Scientist: An exposed methionine stands out at this site on the target, a TolB N-terminal domain-containing protein from the Bacteroidota/Chlorobiota group.

The target sequence: MKYRIWAIVIFYFFTQFAYSQIRVAVIPFQNIDGNMDLNIWSYTLQDTIAKALQEQDIEEKHFRIIPQDSIDLIVAESNLDPNNPQYASDMWETIKLLNAERIITGNFDTKANRILLNVYIYDIKTKLYDPVNCAKDIFKTQEKLLESIPFIVKKLLPALKK

The starting 70-residue minibinder: QEEEEDEDDDDGFDPEAERQILARRSDPEYMAQVHRDTVAEFIAEGTPRGRYRAQQARRHYQAYLARQAQ

Folding the sequences together gives this model.
């Protein structure tokens, strides 16, 4: 009797470890430009990238995107402001509440009537971004910016599957 | 030298377009319309997330108005 209970407990522990996945938070993107006419992009990029990444691993075999509602609520309660010049340093206090292993975010600015967008994936323990799996210097009009989402996903995915 | 580039937008630098962007950002009526459209979009979601984002947009607009009053 005792060994059968132990066998059930041991089997339960093995099933818990056999399904290890990377927990990923996609947070609002920083508006370096600072003009409020672009502020909607902080959230549009967050939402679209999170959705596109999740579509690459629907069964959550390799990674899981933390629900955006949870992220946005904690961001709002912490007064973390993607329009603030200190966003990149301020975000670390907020994101430690998210129980994430990887953070996806970036920044955008305006140059020559286009959006200059950078997308990074950070390790929460080291606070360093992955210099290979990032999407730098995307340069698009607002009308065409979302056409870059497949390219962004292609650059980020390798950091999420191993 | 060939890269995985997103090469759709190569209009080059246009000084007239840049000047028009800066002029619009100095126009209080344009910025008020941007604010109203942004809030309307977030509220239209009909979710707690949309309401929080609308609240943030209102804070940003109030900060803009405060700067204009100086």
């Amino acid at each position: 009797m005792k060994y059968r209970i132990w066998a059930i407990v041991i089997f339960y522990f093995f099933t818990q470890f056999a399904y290890s996945q990377i927990r990923v938070a996609v947070i609002p993107f920083q508006n370096i430009d600072g003009n409020m006419d672009l502020n909607i992009w902080s959230y549009t990029l967050q939402d679209t990238i999170a959705k596109a990444l999740q579509e690459q691993d629907i069964e959550e075999k390799h990674f899981r995107i933390i629900p955006q509602d949870s992220i946005d609520l904690i961001v709002a309660e912490s007064n973390l402001d993607p329009n603030n010049p200190q966003y990149a340093s301020d975000m670390w206090e907020t994101i430690k509440l998210l129980n994430a292993e990887r953070i996806i975010t970036g920044n955008f600015d305006t140059k020559a009537n286009r959006i200059l967008l950078n997308v990074y994936i950070y390790d929460i323990k080291t606070k360093l971004y992955d210099p290979v799996n990032c999407a730098k210097d995307i340069f698009k009009t607002q009308e065409k910016l979302l056409e870059s989402i497949p390219f962004i996903v292609k650059k980020l995915l390798p950091a999420l599957k191993k | 030298q060939e890269e995985e580039e997103d090469e759709d937008d190569d209009d080059g630098f246009d000084p007239e377009a840049e000047r028009q962007i800066l002029a619009r950002r100095s126009d209080p009526e344009y910025m008020a319309q941007v604010h109203r459209d942004t809030v309307a979009e977030f509220i239209a979601e009909g979710t707690p997330r949309g309401r929080y984002r609308a609240q943030q947009a209102r804070r940003h607009y109030q900060a803009y108005l405060a700067r204009q009053a100086q």

Colleague: That is the target's M36, near its I40, Y43 and several aspartates. All structures and outcomes here are computed, not measured.

Scientist: In the first round, is predicted binding weaker or stronger with the binder replacements V34→H and R49→Y?

Colleague: Weaker. V34 rests against the target's D37, while R49 forms a salt bridge with its D47. The variant has no reliable pose, and I can't separate the two effects.

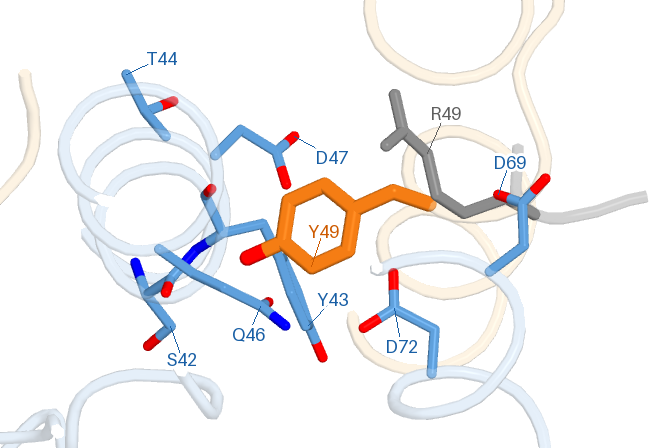
R49→Y overlaid on the earlier pose near target D47, D69 and D72, with the old side chain gray, the new one orange and target residues blue. In every panel, a dashed line is a polar contact in that particular model; a bond that most other predictions lack is treated as absent in the text.

Scientist: What happens to binding with R25→M?

Colleague: It is predicted to weaken. R25, in the first helix, pairs with the target's D33 and D37. Methionine lacks that positive charge, which may explain why no dependable pose emerges.

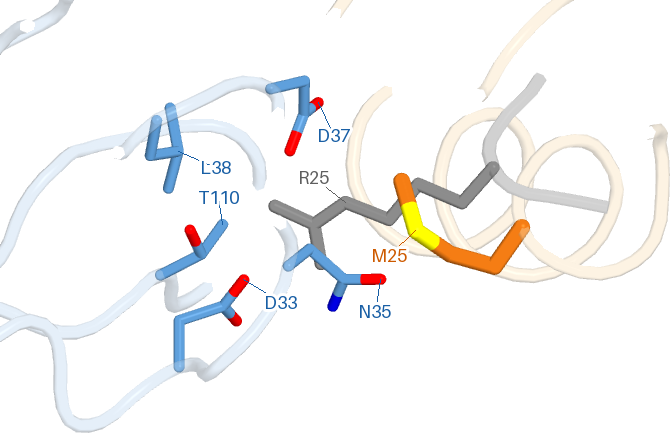
R25→M overlaid on the earlier pose near target D33, N35 and D37.

Scientist: Does F42→I reduce binding?

Colleague: Yes, the prediction says so. F42, in the second helix, lies against the target's I40 and Y43. The variant's placement is uncertain, but a smaller, branched side chain probably covers that patch less well.

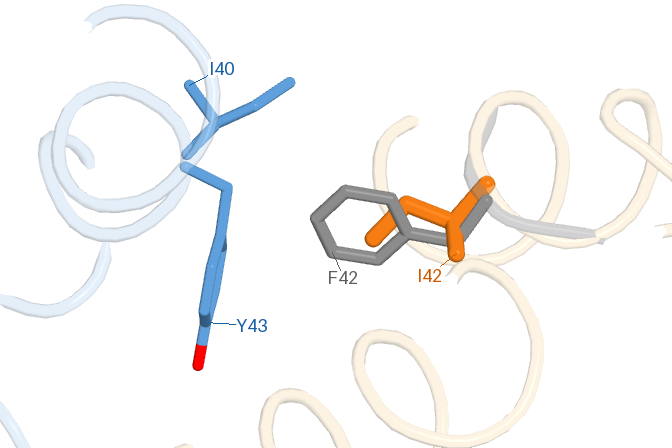
F42→I overlaid on the earlier pose beside target I40 and Y43.

Scientist: Rate Y52→A with Q56→I: helps, hurts, or neutral?

Colleague: The pair helps predicted binding and becomes the current lead. In the third helix, position 52 shifts its contact from the target's A76 to L73. Position 56 gives up a hydrogen bond to the target's L80 backbone and settles against A76. Isoleucine plausibly suits that nonpolar surface, though neither replacement earns credit alone.

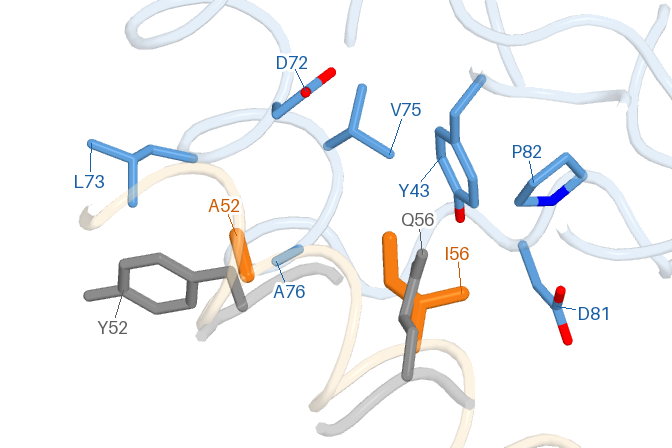
Y52→A and Q56→I near target L73, V75 and A76.

Scientist: Does the H60→F variant bind more tightly or more loosely than the current lead?

Colleague: Far more loosely, as modelled. H60, also in the third helix, hydrogen-bonds to the target's N39, N83 and G34 backbone. Phenylalanine's bulky ring can't make those bonds, a likely reason the pose becomes unreliable.

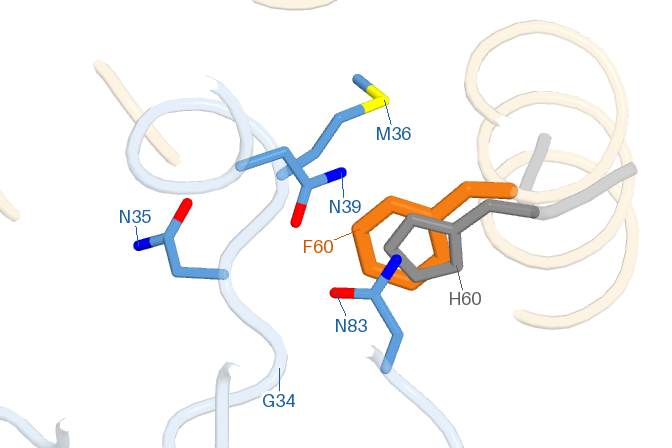
H60→F near target G34, N39 and N83.

Scientist: Is H60→L an upgrade or a downgrade?

Colleague: A predicted downgrade. Leucine still touches the target's N83 but loses the hydrogen bonds, suggesting that nonpolar contact is insufficient here.

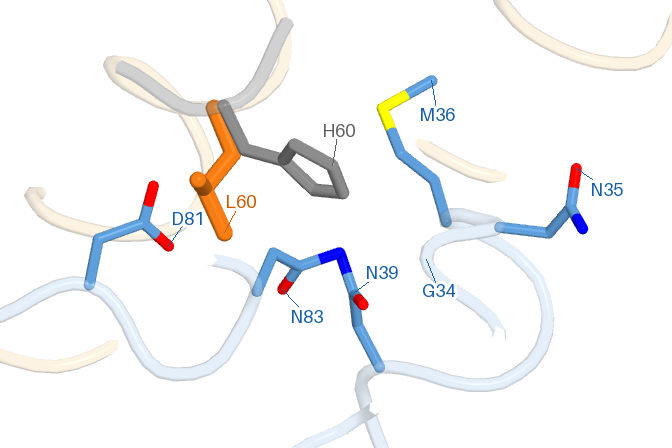
H60→L near target N39, D81 and N83.

Scientist: Weaker or stronger with H60→Q?

Colleague: Stronger in the prediction, so this is now the current lead. Glutamine keeps the hydrogen bond to the target's N39 and bonds to D81 in place of G34 and N83. A flexible amide seems to fit these polar partners better than any other side chain tried here. The binder's I56 also reaches the target's V75.

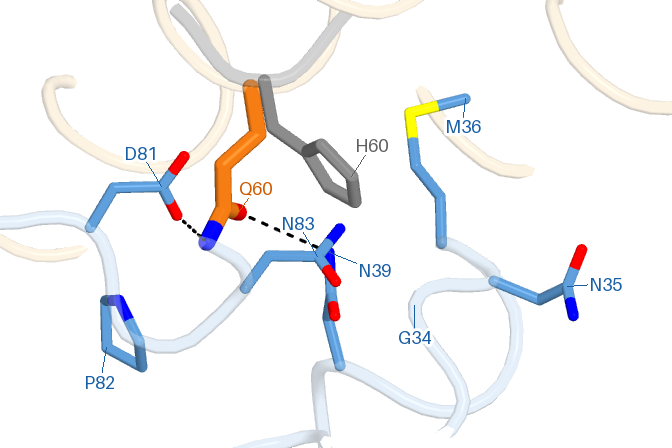
H60→Q among target N39, D81 and N83.

Scientist: What happens if we go with I21→M?

Colleague: Predicted binding is roughly unchanged, so I21 stays. Either side chain only grazes the target's N113 from the first helix.

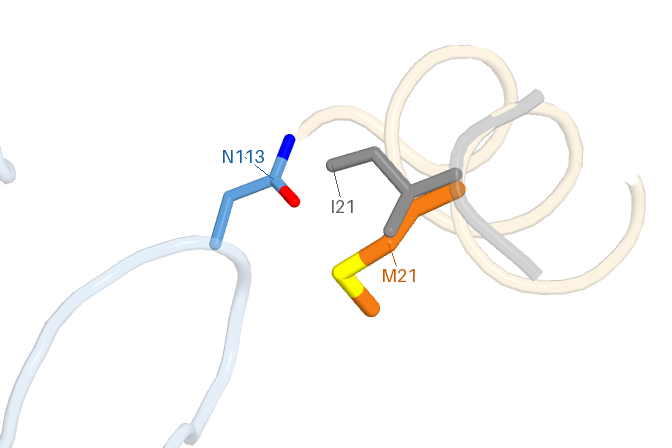
I21→M near target N113.

Scientist: Does R49→S reduce binding?

Colleague: No, computed binding increases, and the current lead takes it on. At the start of the third helix, serine gives up the salt bridge to the target's D47, keeps a backbone hydrogen bond to D69 and adds a hydrogen bond to D72. A small hydroxyl apparently fits well here, and that salt bridge proves dispensable.

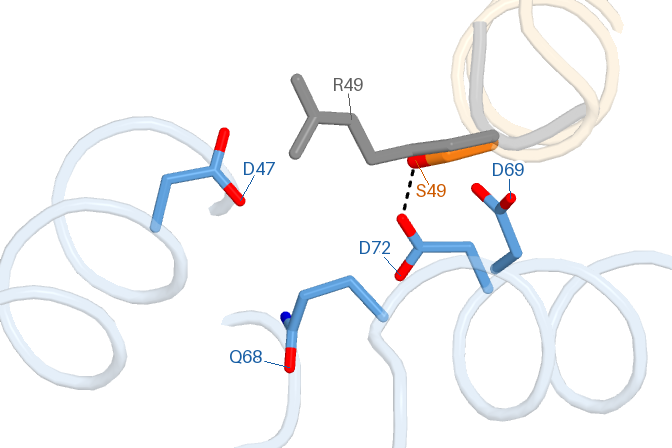
R49→S near target D47, D69 and D72.

Scientist: How do you rate E18→D with R59→I?

Colleague: Neutral for predicted binding, so neither is kept. Position 18 skims the target's A112 and N113 either way. I59 still touches the target's N79 but loses arginine's hydrogen bonds to it and the A76 backbone. The binder's Q55 picks up that backbone, perhaps compensating.

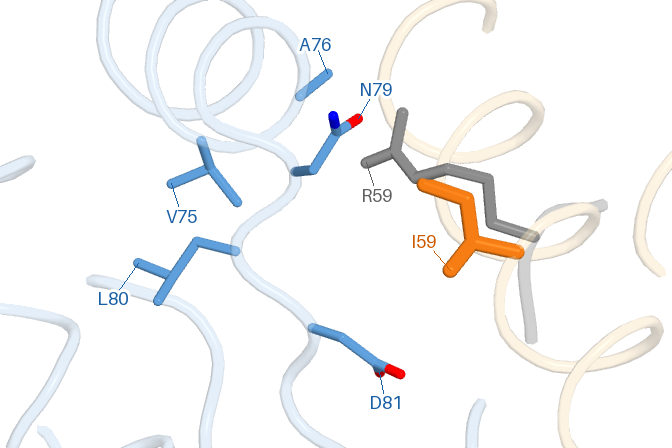
R59→I near target A76 and N79.

Scientist: Tighter or looser with G12→D and Q55→D?

Colleague: Neither is expected, and the current lead stands. Position 12, in the opening loop, brushes the target's R114 before and after, without a salt bridge. Position 55 loses only a faint contact with the target's A76.

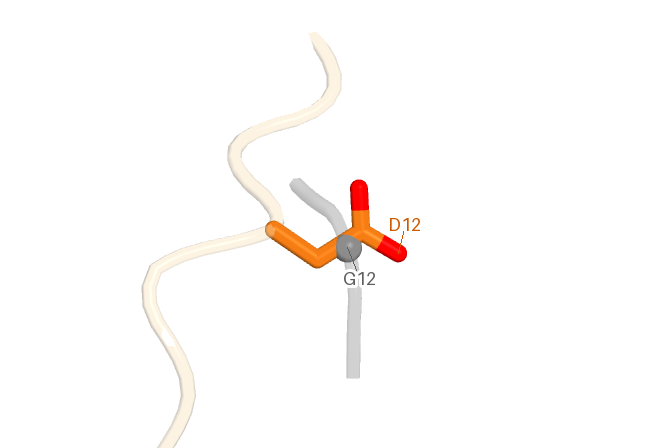
G12→D, with no target residue close enough to be drawn.

Scientist: Is M31→I with T38→D an upgrade or a downgrade?

Colleague: A computed upgrade, and both join the current lead. In the second helix, I31 lies against the target's M36 as methionine did. D38 just reaches the target's M36 and I40, where threonine had no lasting contact. The binder's Y30 also meets the target's D37. These modest shifts don't reveal which replacement matters.

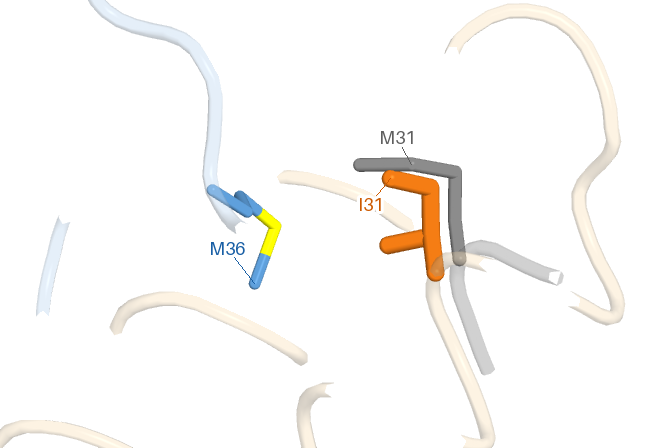
M31→I beside target M36.

Scientist: Weaker or stronger with F13→Y?

Colleague: Neither, by prediction, so F13 stays. Both rings rest on the target's A112, and the added hydroxyl finds no partner there.

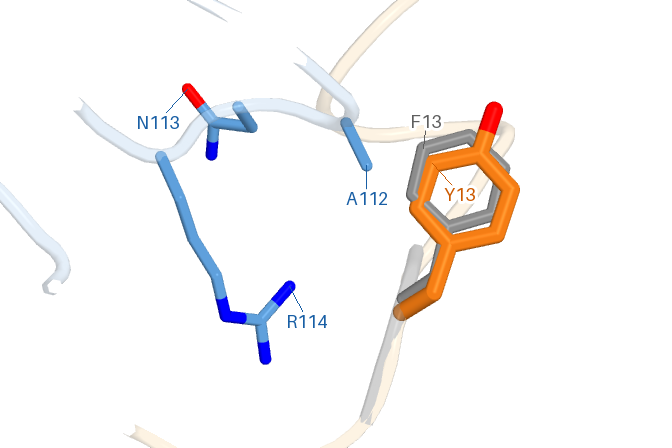
F13→Y near target A112, N113 and R114.

Scientist: What does E18→H do to binding?

Colleague: Little is expected to change, and it isn't kept. Glutamate grazes the target's A112 and N113, histidine only N113, so charge probably matters little at this edge.

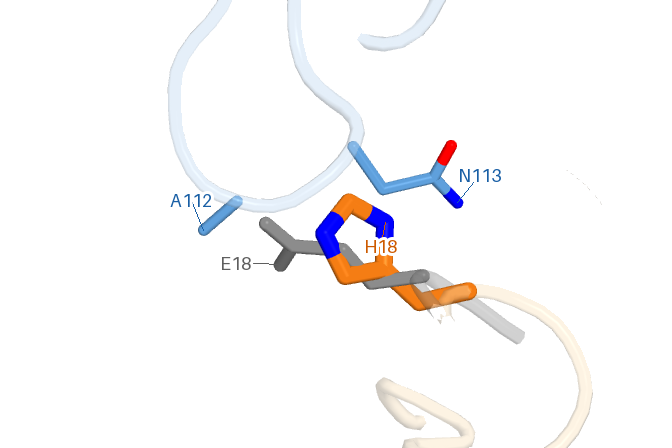
E18→H near target A112 and N113.

Scientist: Does E5→D with R53→Q reduce binding?

Colleague: Yes, the predicted drop is large. E5 hardly reaches the target's F151, whereas R53 lies against its Y43, hydrogen-bonds to Q46 and forms salt bridges with D47 and D72. The variant has no trustworthy pose. Losing arginine's charge is the likelier cause, though this round doesn't isolate it.

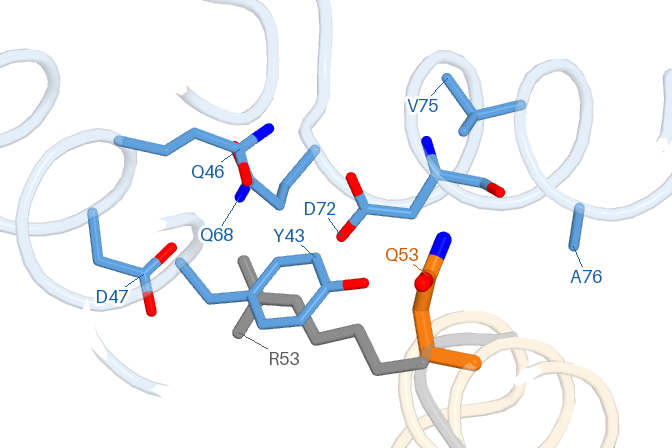
R53→Q overlaid on the earlier pose near target Y43, Q46, D47 and D72.

Scientist: Does D8→K help, hurt, or neither?

Colleague: It is neutral as modelled, so D8 stays. Lysine turns faint loop contacts with the target's D137 and F139 into firmer ones, but forms no salt bridge. The contacts don't explain why nothing is gained.

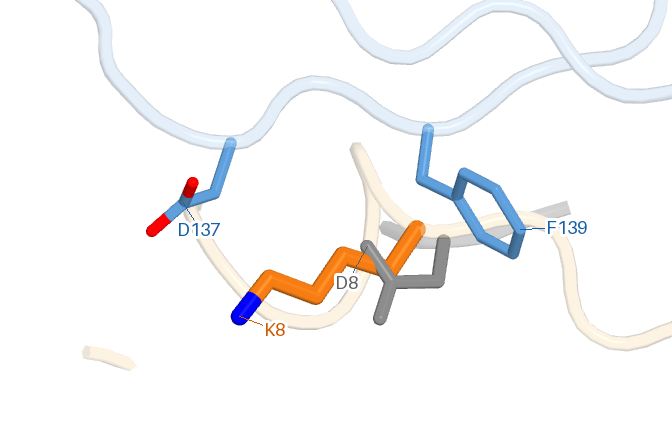
D8→K beside target D137 and F139.

Scientist: Does P48→L bind more tightly or more loosely than the current lead?

Colleague: About as well, in the prediction, so it isn't adopted. Both residues sit against the target's D69, whose charged side chain presumably offers little to a larger hydrocarbon.

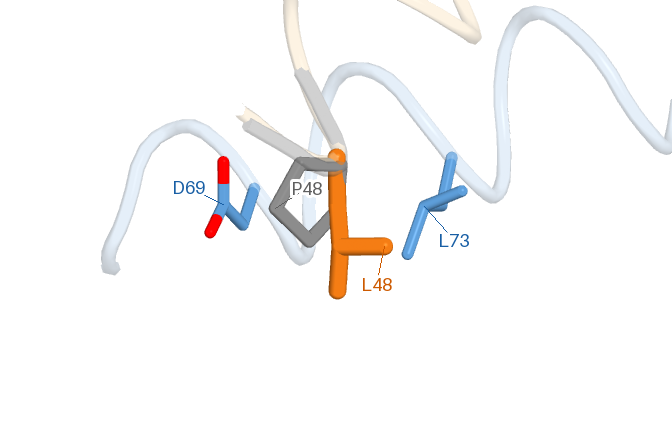
P48→L near target D69 and L73.

Scientist: Which design is best overall?

Colleague: The one carrying M31→I, T38→D, R49→S, Y52→A, Q56→I and H60→Q. It has a confidently modelled interface and is predicted to bind far better than the start.

Its sequence: QEEEEDEDDDDGFDPEAERQILARRSDPEYIAQVHRDDVAEFIAEGTPSGRARAQIARRQYQAYLARQAQ

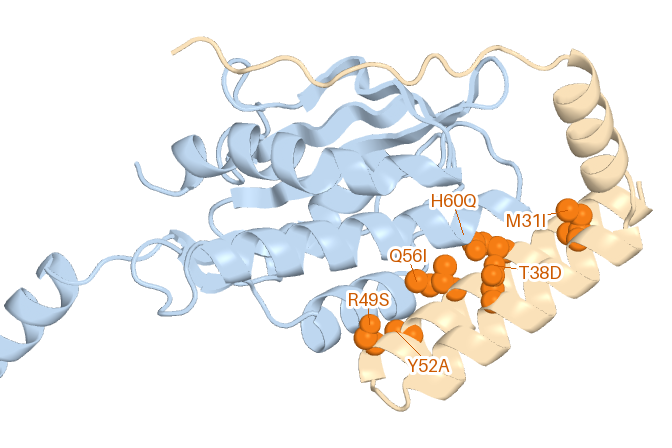
The final complex, with the target pale blue, the binder pale orange and side chains that differ from the start as orange spheres.

Scientist: So what does this target want from a binder?

Colleague: The predictions favor arginine at binder position 25 for the target's D37, and probably at 53 for its D47 and D72. They favor an aromatic ring at 42 against the target's I40 and Y43, a small hydroxyl at 49 for its D72, and glutamine at 60 for its N39 and D81.

Alanine at 52 with isoleucine at 56 is favored along the target helix bearing V75 and A76, as is isoleucine at 31 with aspartate at 38 near its M36, though each is supported only as a pair. The binder's Y61 and Y64 also cover that methionine, and its acidic loop meets the target's K140 and K144, but those two tyrosines and the loop's salt bridges go untested.

Replacements tried at binder positions 8, 13, 18, 21 and 48 make little predicted difference. The predictions argue against removing the charge at 25 or, less certainly, at 53, trading the ring at 42 for isoleucine, and putting a nonpolar side chain at 60.